An arginine on one of the target's helices marks this site, and both CDR1 and CDR3 of the starting nanobody rest against it. The target is a helix-turn-helix (HTH) domain-containing protein from Lachnospiraceae, possibly just one domain of it. All structures and outcomes here are computed predictions, and none was measured.

Target sequence: MKGKKYFRVLYMYDQMKAGKVVVTTDAINMFDVDRRTIQRDLNEIRCYLADRKVLDGTVTDMVVYDKSKGGYILKEVA

Starting nanobody: QVQLQESGGGLVQAGGSLRLSCAASGNIYIIFYSGWYRQAPGKEREFVAGISSRGYTRYADSVKGRFTISRDNAKNTVYLQMNSLKPEDTAVYYCAVGAATRRNPYTPYEYWGQGTQVTVSS

Here is the predicted structure of the unmutated complex.
Amino acid sequence: MKGKKYFRVLYMYDQMKAGKVVVTTDAINMFDVDRRTIQRDLNEIRCYLADRKVLDGTVTDMVVYDKSKGGYILKEVA
Amino acid sequence: QVQLQESGGGLVQAGGSLRLSCAASGNIYIIFYSGWYRQAPGKEREFVAGISSRGYTRYADSVKGRFTISRDNAKNTVYLQMNSLKPEDTAVYYCAVGAATRRNPYTPYEYWGQGTQVTVSS
């Protein structure tokens, strides 16, 4: 079943916030969308975090791909 | 690889104006945010102004009403218009961007310029 964008974005953000790794192929299969759609969703999270970094100045997390874990995580950056 | 080139610094009398520019070059996929920071000798680097990819802005209290951040997306350039300059604004000004390259579109980094000196004389 194709997941709605707001659910995909919130779910993936919540997973990474809980310290879990978001693997693109798992997300493709879970939400029944293509790779480019998952990449756009992850960029929405990046844009949100960047907006928060500007708006309140205390957000230090960024969505990054971690090669050793094979997926996306939230990583604190200075 | 992203390179940032700051320009527009210099010596100006108190009450004067300067406009800083920061041009980002390289194989840029997306810039998520841009900002200006400054560091005076013997002090920690401090936030001055920031702008997000969606246009939200924030300013340090010490510069509100005097400084304006803006950007030109077509040129990948961010600007800082500095008006009513005070001697306390004397510092090296750095730009920073959070960006991803086309070679690594899934791994953004924070890139920093080399800095440009702003000196405000009384």

The arginine is target R46. Numbering runs sequentially along each chain, without an antibody scheme. Each round makes an edit to the nanobody and compares it with the parent sequence, meaning the best design so far.

## Round 1: R58->H

The predicted affinity of the R58->H variant, set against the parent sequence, comes out behind. In CDR2, the binder's R58 lies against target V54 and hydrogen bonds to its backbone. Histidine keeps the packing but loses the bond, probably because it is too short to reach. R58 stays.

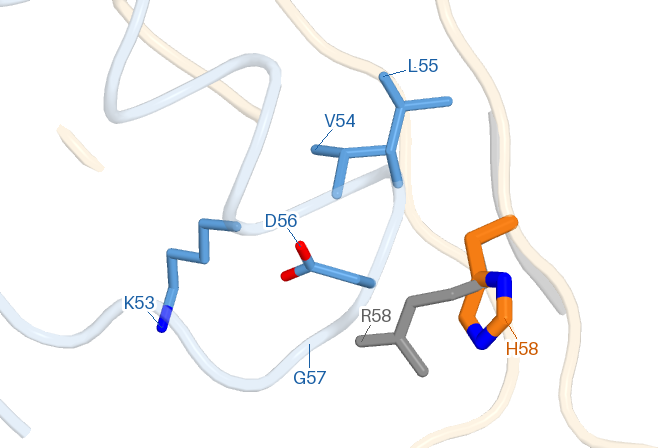
R58->H near target K53, V54 and L55, with the old side chain gray, the new one orange and target residues blue. Here and below, any dashes link polar atoms that lie close in one sampled model; only those that persist from model to model count as bonds in the text.

## Round 2: R58->P

For the R58->P variant, the computed affinity declines. No reliable binding pose emerges, so there are no new contacts to inspect. Proline cannot donate arginine's hydrogen bond to target V54, and its ring may also strain the binder's backbone.

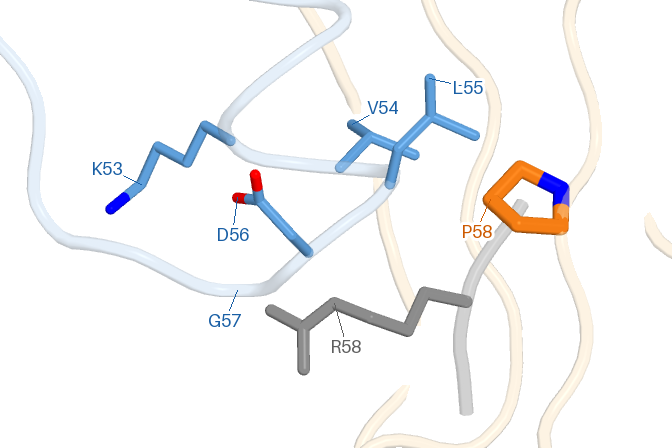
R58->P beside target V54, L55 and D56.

## Round 3: R58->F

Once R58->F is made, the predicted interaction with the target is undermined. Again the pose is uncertain. Phenylalanine offers bulk but no side-chain donor, so all three replacements are consistent with a need for arginine's long reach to the backbone of target V54. The parent sequence is unchanged.

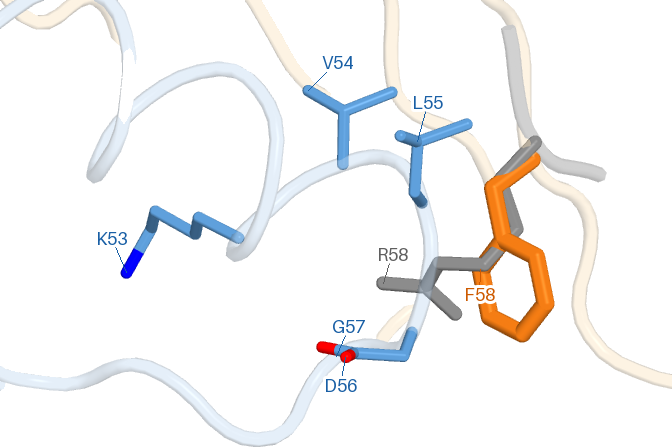
R58->F with target residues K53 through G57.

## Round 4: Y33->I

The edit is Y33->I, and the predicted outcome is essentially no change in affinity. The binder's Y33, in CDR1, packs against target A50 and K53. Isoleucine keeps K53 and trades A50 for V54, which suggests that one nonpolar contact can stand in for another here. With no gain, Y33 is retained.

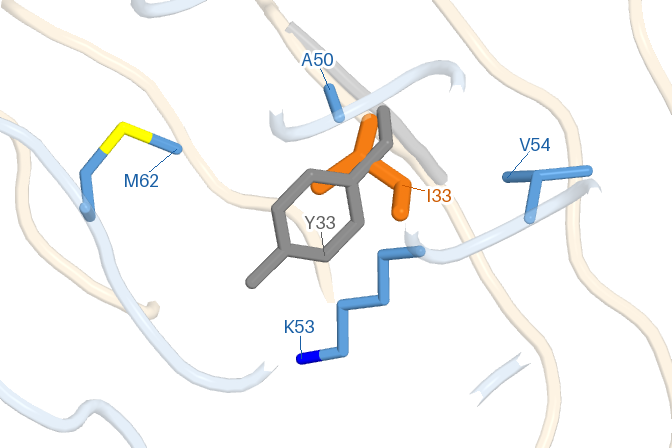
Y33->I among target A50, K53, V54 and M62.

## Round 5: F32->L

Set against the parent sequence, F32->L comes out ahead in predicted affinity. The CDR1 phenylalanine rests on target R46 and C47, whereas leucine touches only R46. The contacts do not explain the gain, since nothing new forms. L32 is carried forward.

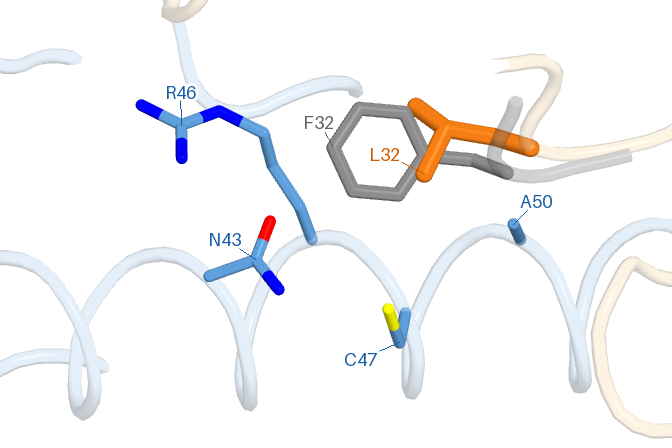
F32->L next to target N43, R46, C47 and A50.

## Round 6: P108->S

For the P108->S variant, the modelled affinity holds steady. The CDR3 proline packs against target R46 and M62. Serine gives up that packing but hydrogen bonds to the backbone of target V63 through both its side chain and its own backbone, using an NH that proline lacks. The binder's P105 also gains a backbone hydrogen bond to R46. The polar gains seem to balance the lost packing, and P108 stays.

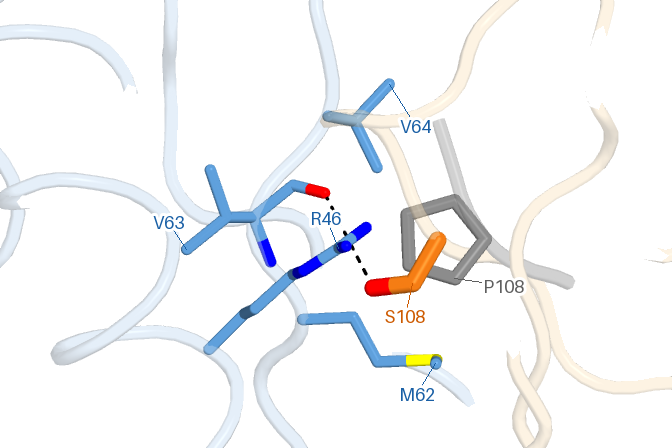
P108->S alongside target R46, M62, V63 and V64.

## Round 7: R54->F

Once R54->F is made, the predicted interaction is severely undermined. The binder's R54, in CDR2, forms salt bridges with target E44 and D51 and packs against C47 and D51. The variant cannot be placed on the target with confidence. Replacing a positive charge with a nonpolar ring probably leaves this acidic patch without a partner, so R54 remains.

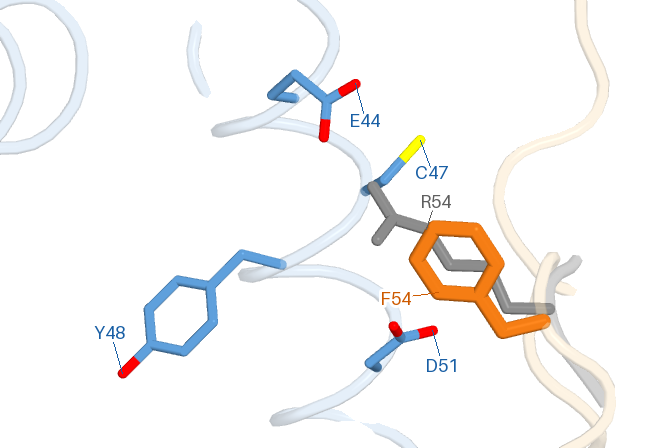
R54->F near target E44, C47, Y48 and D51.

## Round 8: S52->I

Here the edit is S52->I, and the prediction is a large loss of affinity. The small CDR2 serine hydrogen bonds to target D51 while fitting against D51 and V54. Isoleucine yields no dependable pose. It removes the hydroxyl and adds branched bulk, and this edit cannot tell us which matters more. S52 is kept.

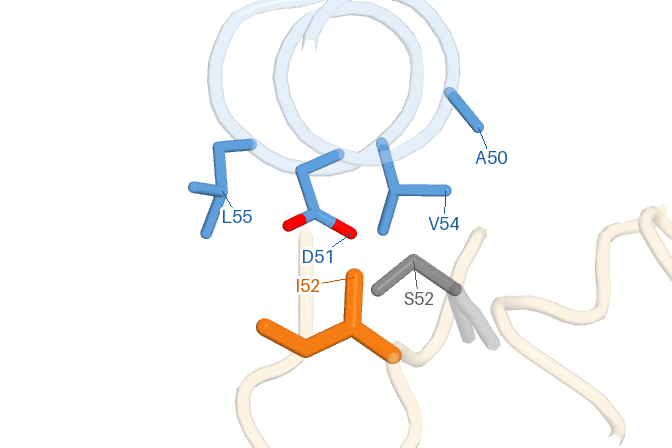
S52->I beside target A50, D51, V54 and L55.

## Round 9: Y33->Q

The computed affinity of Y33->Q comes out behind that of the parent sequence. In this parent, the binder's Y33 covers target A50, K53 and M62. Glutamine retains only A50, and a new contact between binder Y106 and target Y65 does not make up the difference. Since isoleucine was tolerated, position 33 appears to need nonpolar surface, though not necessarily a ring. Y33 stays.

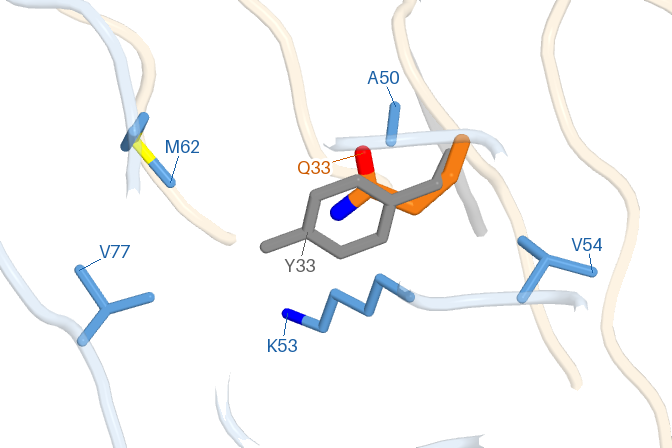
Y33->Q with target A50, K53, V54, M62 and V77.

## Round 10: Y109->W

For the Y109->W variant, the expected affinity holds steady. Although this position lies in CDR3, neither tyrosine nor tryptophan makes a lasting contact with the target. The larger ring apparently has nothing to engage, and it is not adopted.

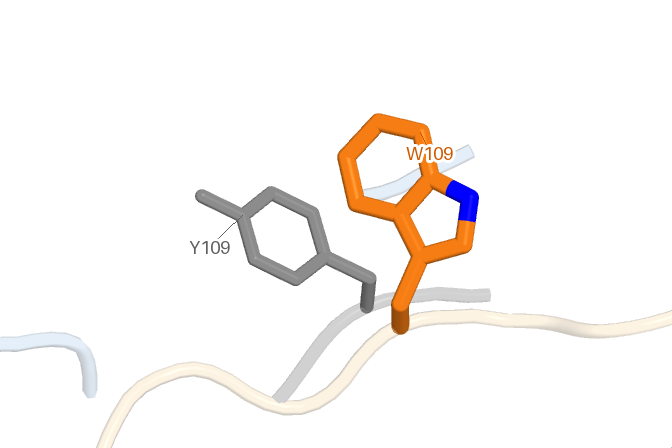
Y109->W, with no target residue close enough to be drawn.

## Round 11: Y56->G

Once Y56->G is made, the modelled interaction is weakened. The binder's Y56 lays its CDR2 ring against target D51 and L55. Glycine has no side chain and only grazes target V54. The lost packing is the likely cost, though extra backbone flexibility could contribute. Y56 remains.

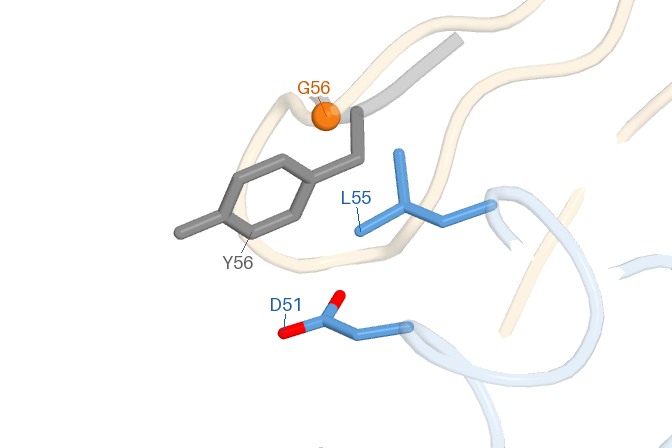
Y56->G next to target D51 and L55.

## Round 12: Y106->I

With Y106->I, the predicted outcome is a loss of affinity. In CDR3, the binder's Y106 packs against target Q39, R46 and Y72, and its backbone hydrogen bonds to R46. Isoleucine loses all of these and rests only on target Y65. A branched, purely nonpolar side chain seems poorly suited to these largely polar neighbours, and the edit is dropped.

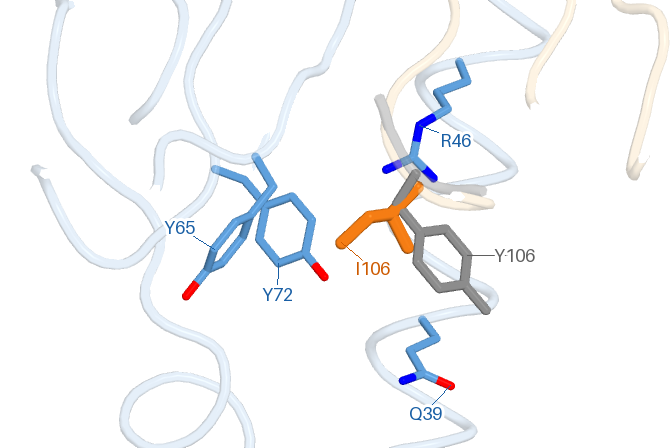
Y106->I among target Q39, R46, Y65 and Y72.

## Round 13: Y106->D

The predicted affinity of the Y106->D variant comes out ahead of the parent sequence. Aspartate gives up tyrosine's packing on target Q39 and R46, but forms a salt bridge with R46 and a hydrogen bond to Y72. It also packs against target Y65 and Y72 and pairs backbone to backbone with Y65.

A short, negatively charged side chain plausibly suits a spot where an arginine and a tyrosine both offer hydrogen bond donors. D106 joins L32 in the parent sequence.

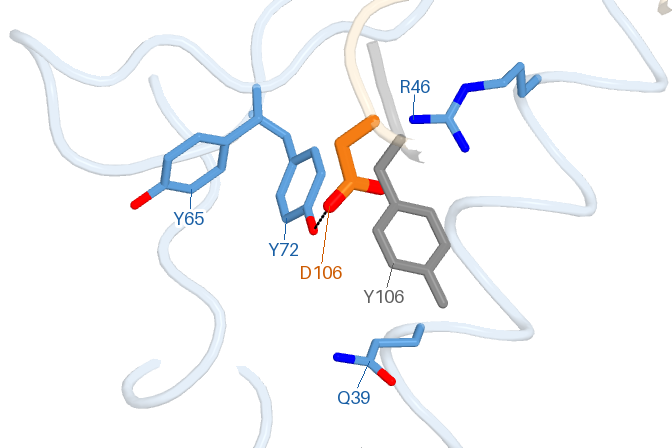
Y106->D among target Q39, R46, Y65 and Y72.

## Round 14: Y56->F

For the Y56->F variant, the computed affinity is about level. Phenylalanine packs against target D51 and L55 just as tyrosine does, and binder R58 picks up a contact with target D56. Read alongside the glycine result, this suggests that the ring does the work and the hydroxyl is dispensable. The parent sequence keeps Y56.

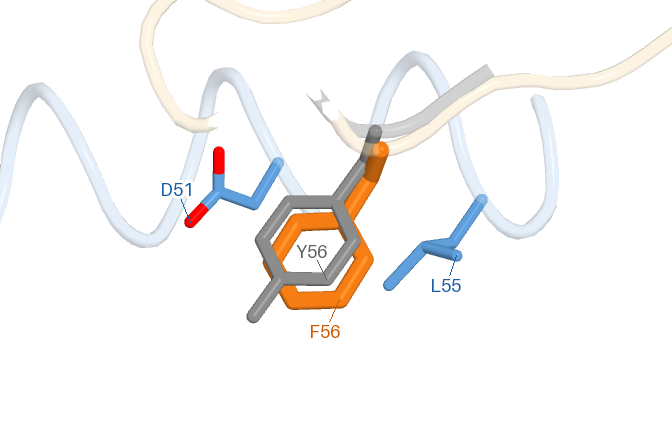
Y56->F beside target D51 and L55.

## Round 15: L32->Y

Once L32->Y is made, the predicted interaction is greatly strengthened. Where the binder's leucine touched only target R46, tyrosine packs against R46 and C47 and hydrogen bonds to N43.

The original phenylalanine had the same packing partners, yet ranked below leucine, so a ring alone is unlikely to explain the gain. The hydroxyl reaching N43 is the more plausible cause. Y32 is carried forward with D106.

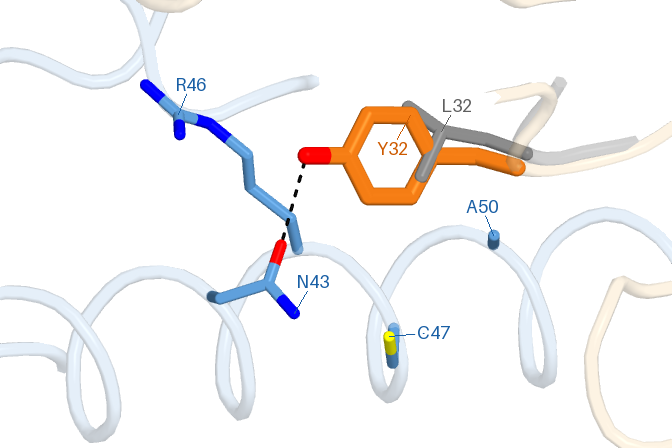
L32->Y next to target N43, R46, C47 and A50.

## Round 16: E110->Y

The edit is E110->Y, and the predicted outcome is lower affinity. In the parent sequence, this CDR3 glutamate forms a salt bridge with target K53. Tyrosine instead packs against target K53, V77 and A78, while binder Y33 shifts from target A50 to V54. The broader packing apparently does not repay the lost charge pairing, so E110 stays.

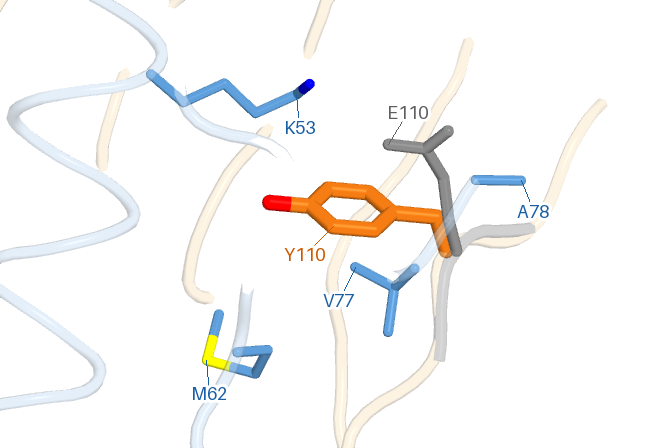
E110->Y near target K53, M62, V77 and A78.

## Round 17: D106->Y

Set against the parent sequence, D106->Y comes out behind in modelled affinity. The restored tyrosine packs against target Q39 and Y72 and keeps the backbone hydrogen bonds to R46 and Y65. Nearby, binder T107 replaces P108 against target V64.

The salt bridge to R46 and the hydrogen bond to Y72 disappear, along with packing on Y65. Because the backbone bonds survive, aspartate's advantage probably comes from its side chain. D106 is retained.

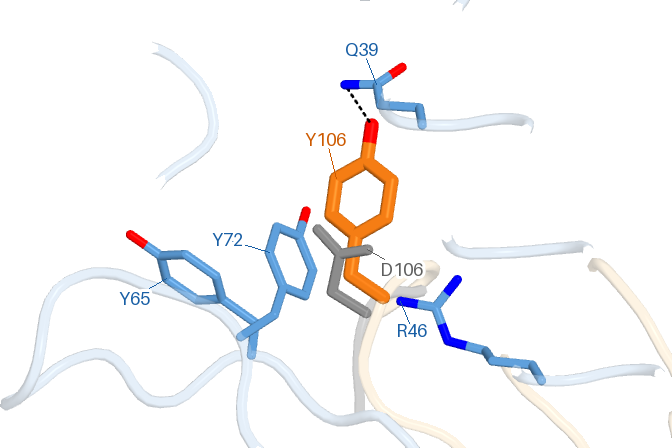
D106->Y with target Q39, R46, Y65 and Y72.

## Round 18: Y56->F

For Y56->F, now tested with Y32 in place, the predicted affinity again holds steady. Either ring packs against target D51 and L55, although binder P108 loses touch with target V64 in the variant. The hydroxyl still seems to add little, and the parent sequence is unchanged.

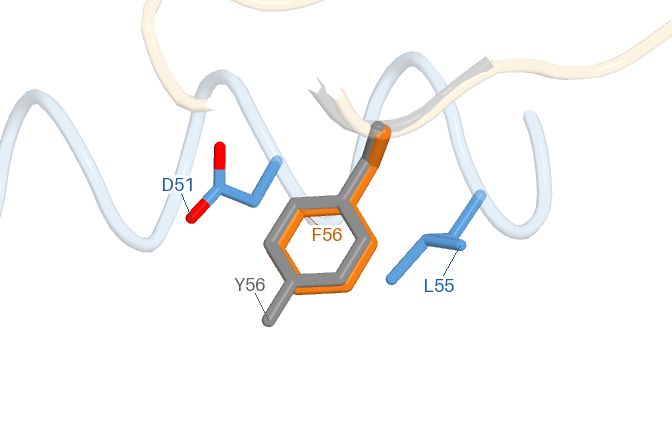
Y56->F alongside target D51 and L55.

## What this target wants

The best design overall is F32->Y/Y106->D relative to the start. Its predicted affinity is far better, and its interface is modelled with confidence.

Final nanobody: QVQLQESGGGLVQAGGSLRLSCAASGNIYIIYYSGWYRQAPGKEREFVAGISSRGYTRYADSVKGRFTISRDNAKNTVYLQMNSLKPEDTAVYYCAVGAATRRNPDTPYEYWGQGTQVTVSS

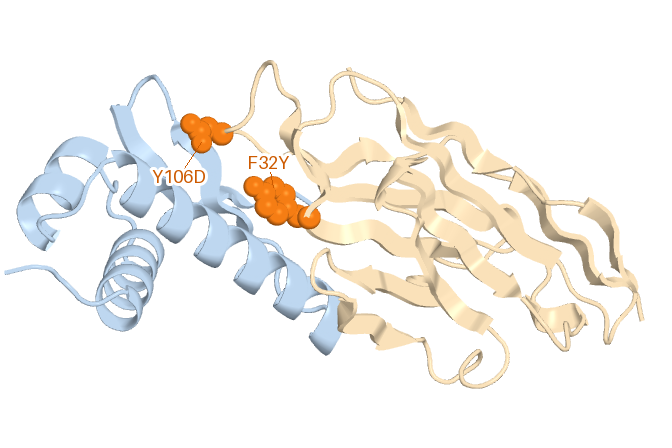
The whole final complex, with the target pale blue, the binder pale orange and the side chains that differ from the start as orange spheres.

Around target R46, the predictions favor polar groups placed where they have partners. Binder position 32 does best with tyrosine, which packs on R46 and C47 while reaching N43. Position 106 does best with aspartate, which pairs with R46 and hydrogen bonds to Y72.

In CDR2, the predictions favor keeping arginine at 54 for target E44 and D51, a small serine at 52 for D51, and arginine at 58 for the backbone of target V54. Position 56 wants a ring against target D51 and L55, either tyrosine or phenylalanine. Elsewhere, position 33 wants nonpolar surface near target K53, and position 110 is better served by glutamate pairing with that lysine than by tyrosine. There is latitude at 108, where serine matches proline, and at 109, which makes no steady contact.

Above all, the predictions argue against trading the polar contacts at binder positions 52 and 54 for hydrophobic bulk. They also disfavor replacing R58, stripping the ring from 56, and putting glutamine at 33 or isoleucine at 106.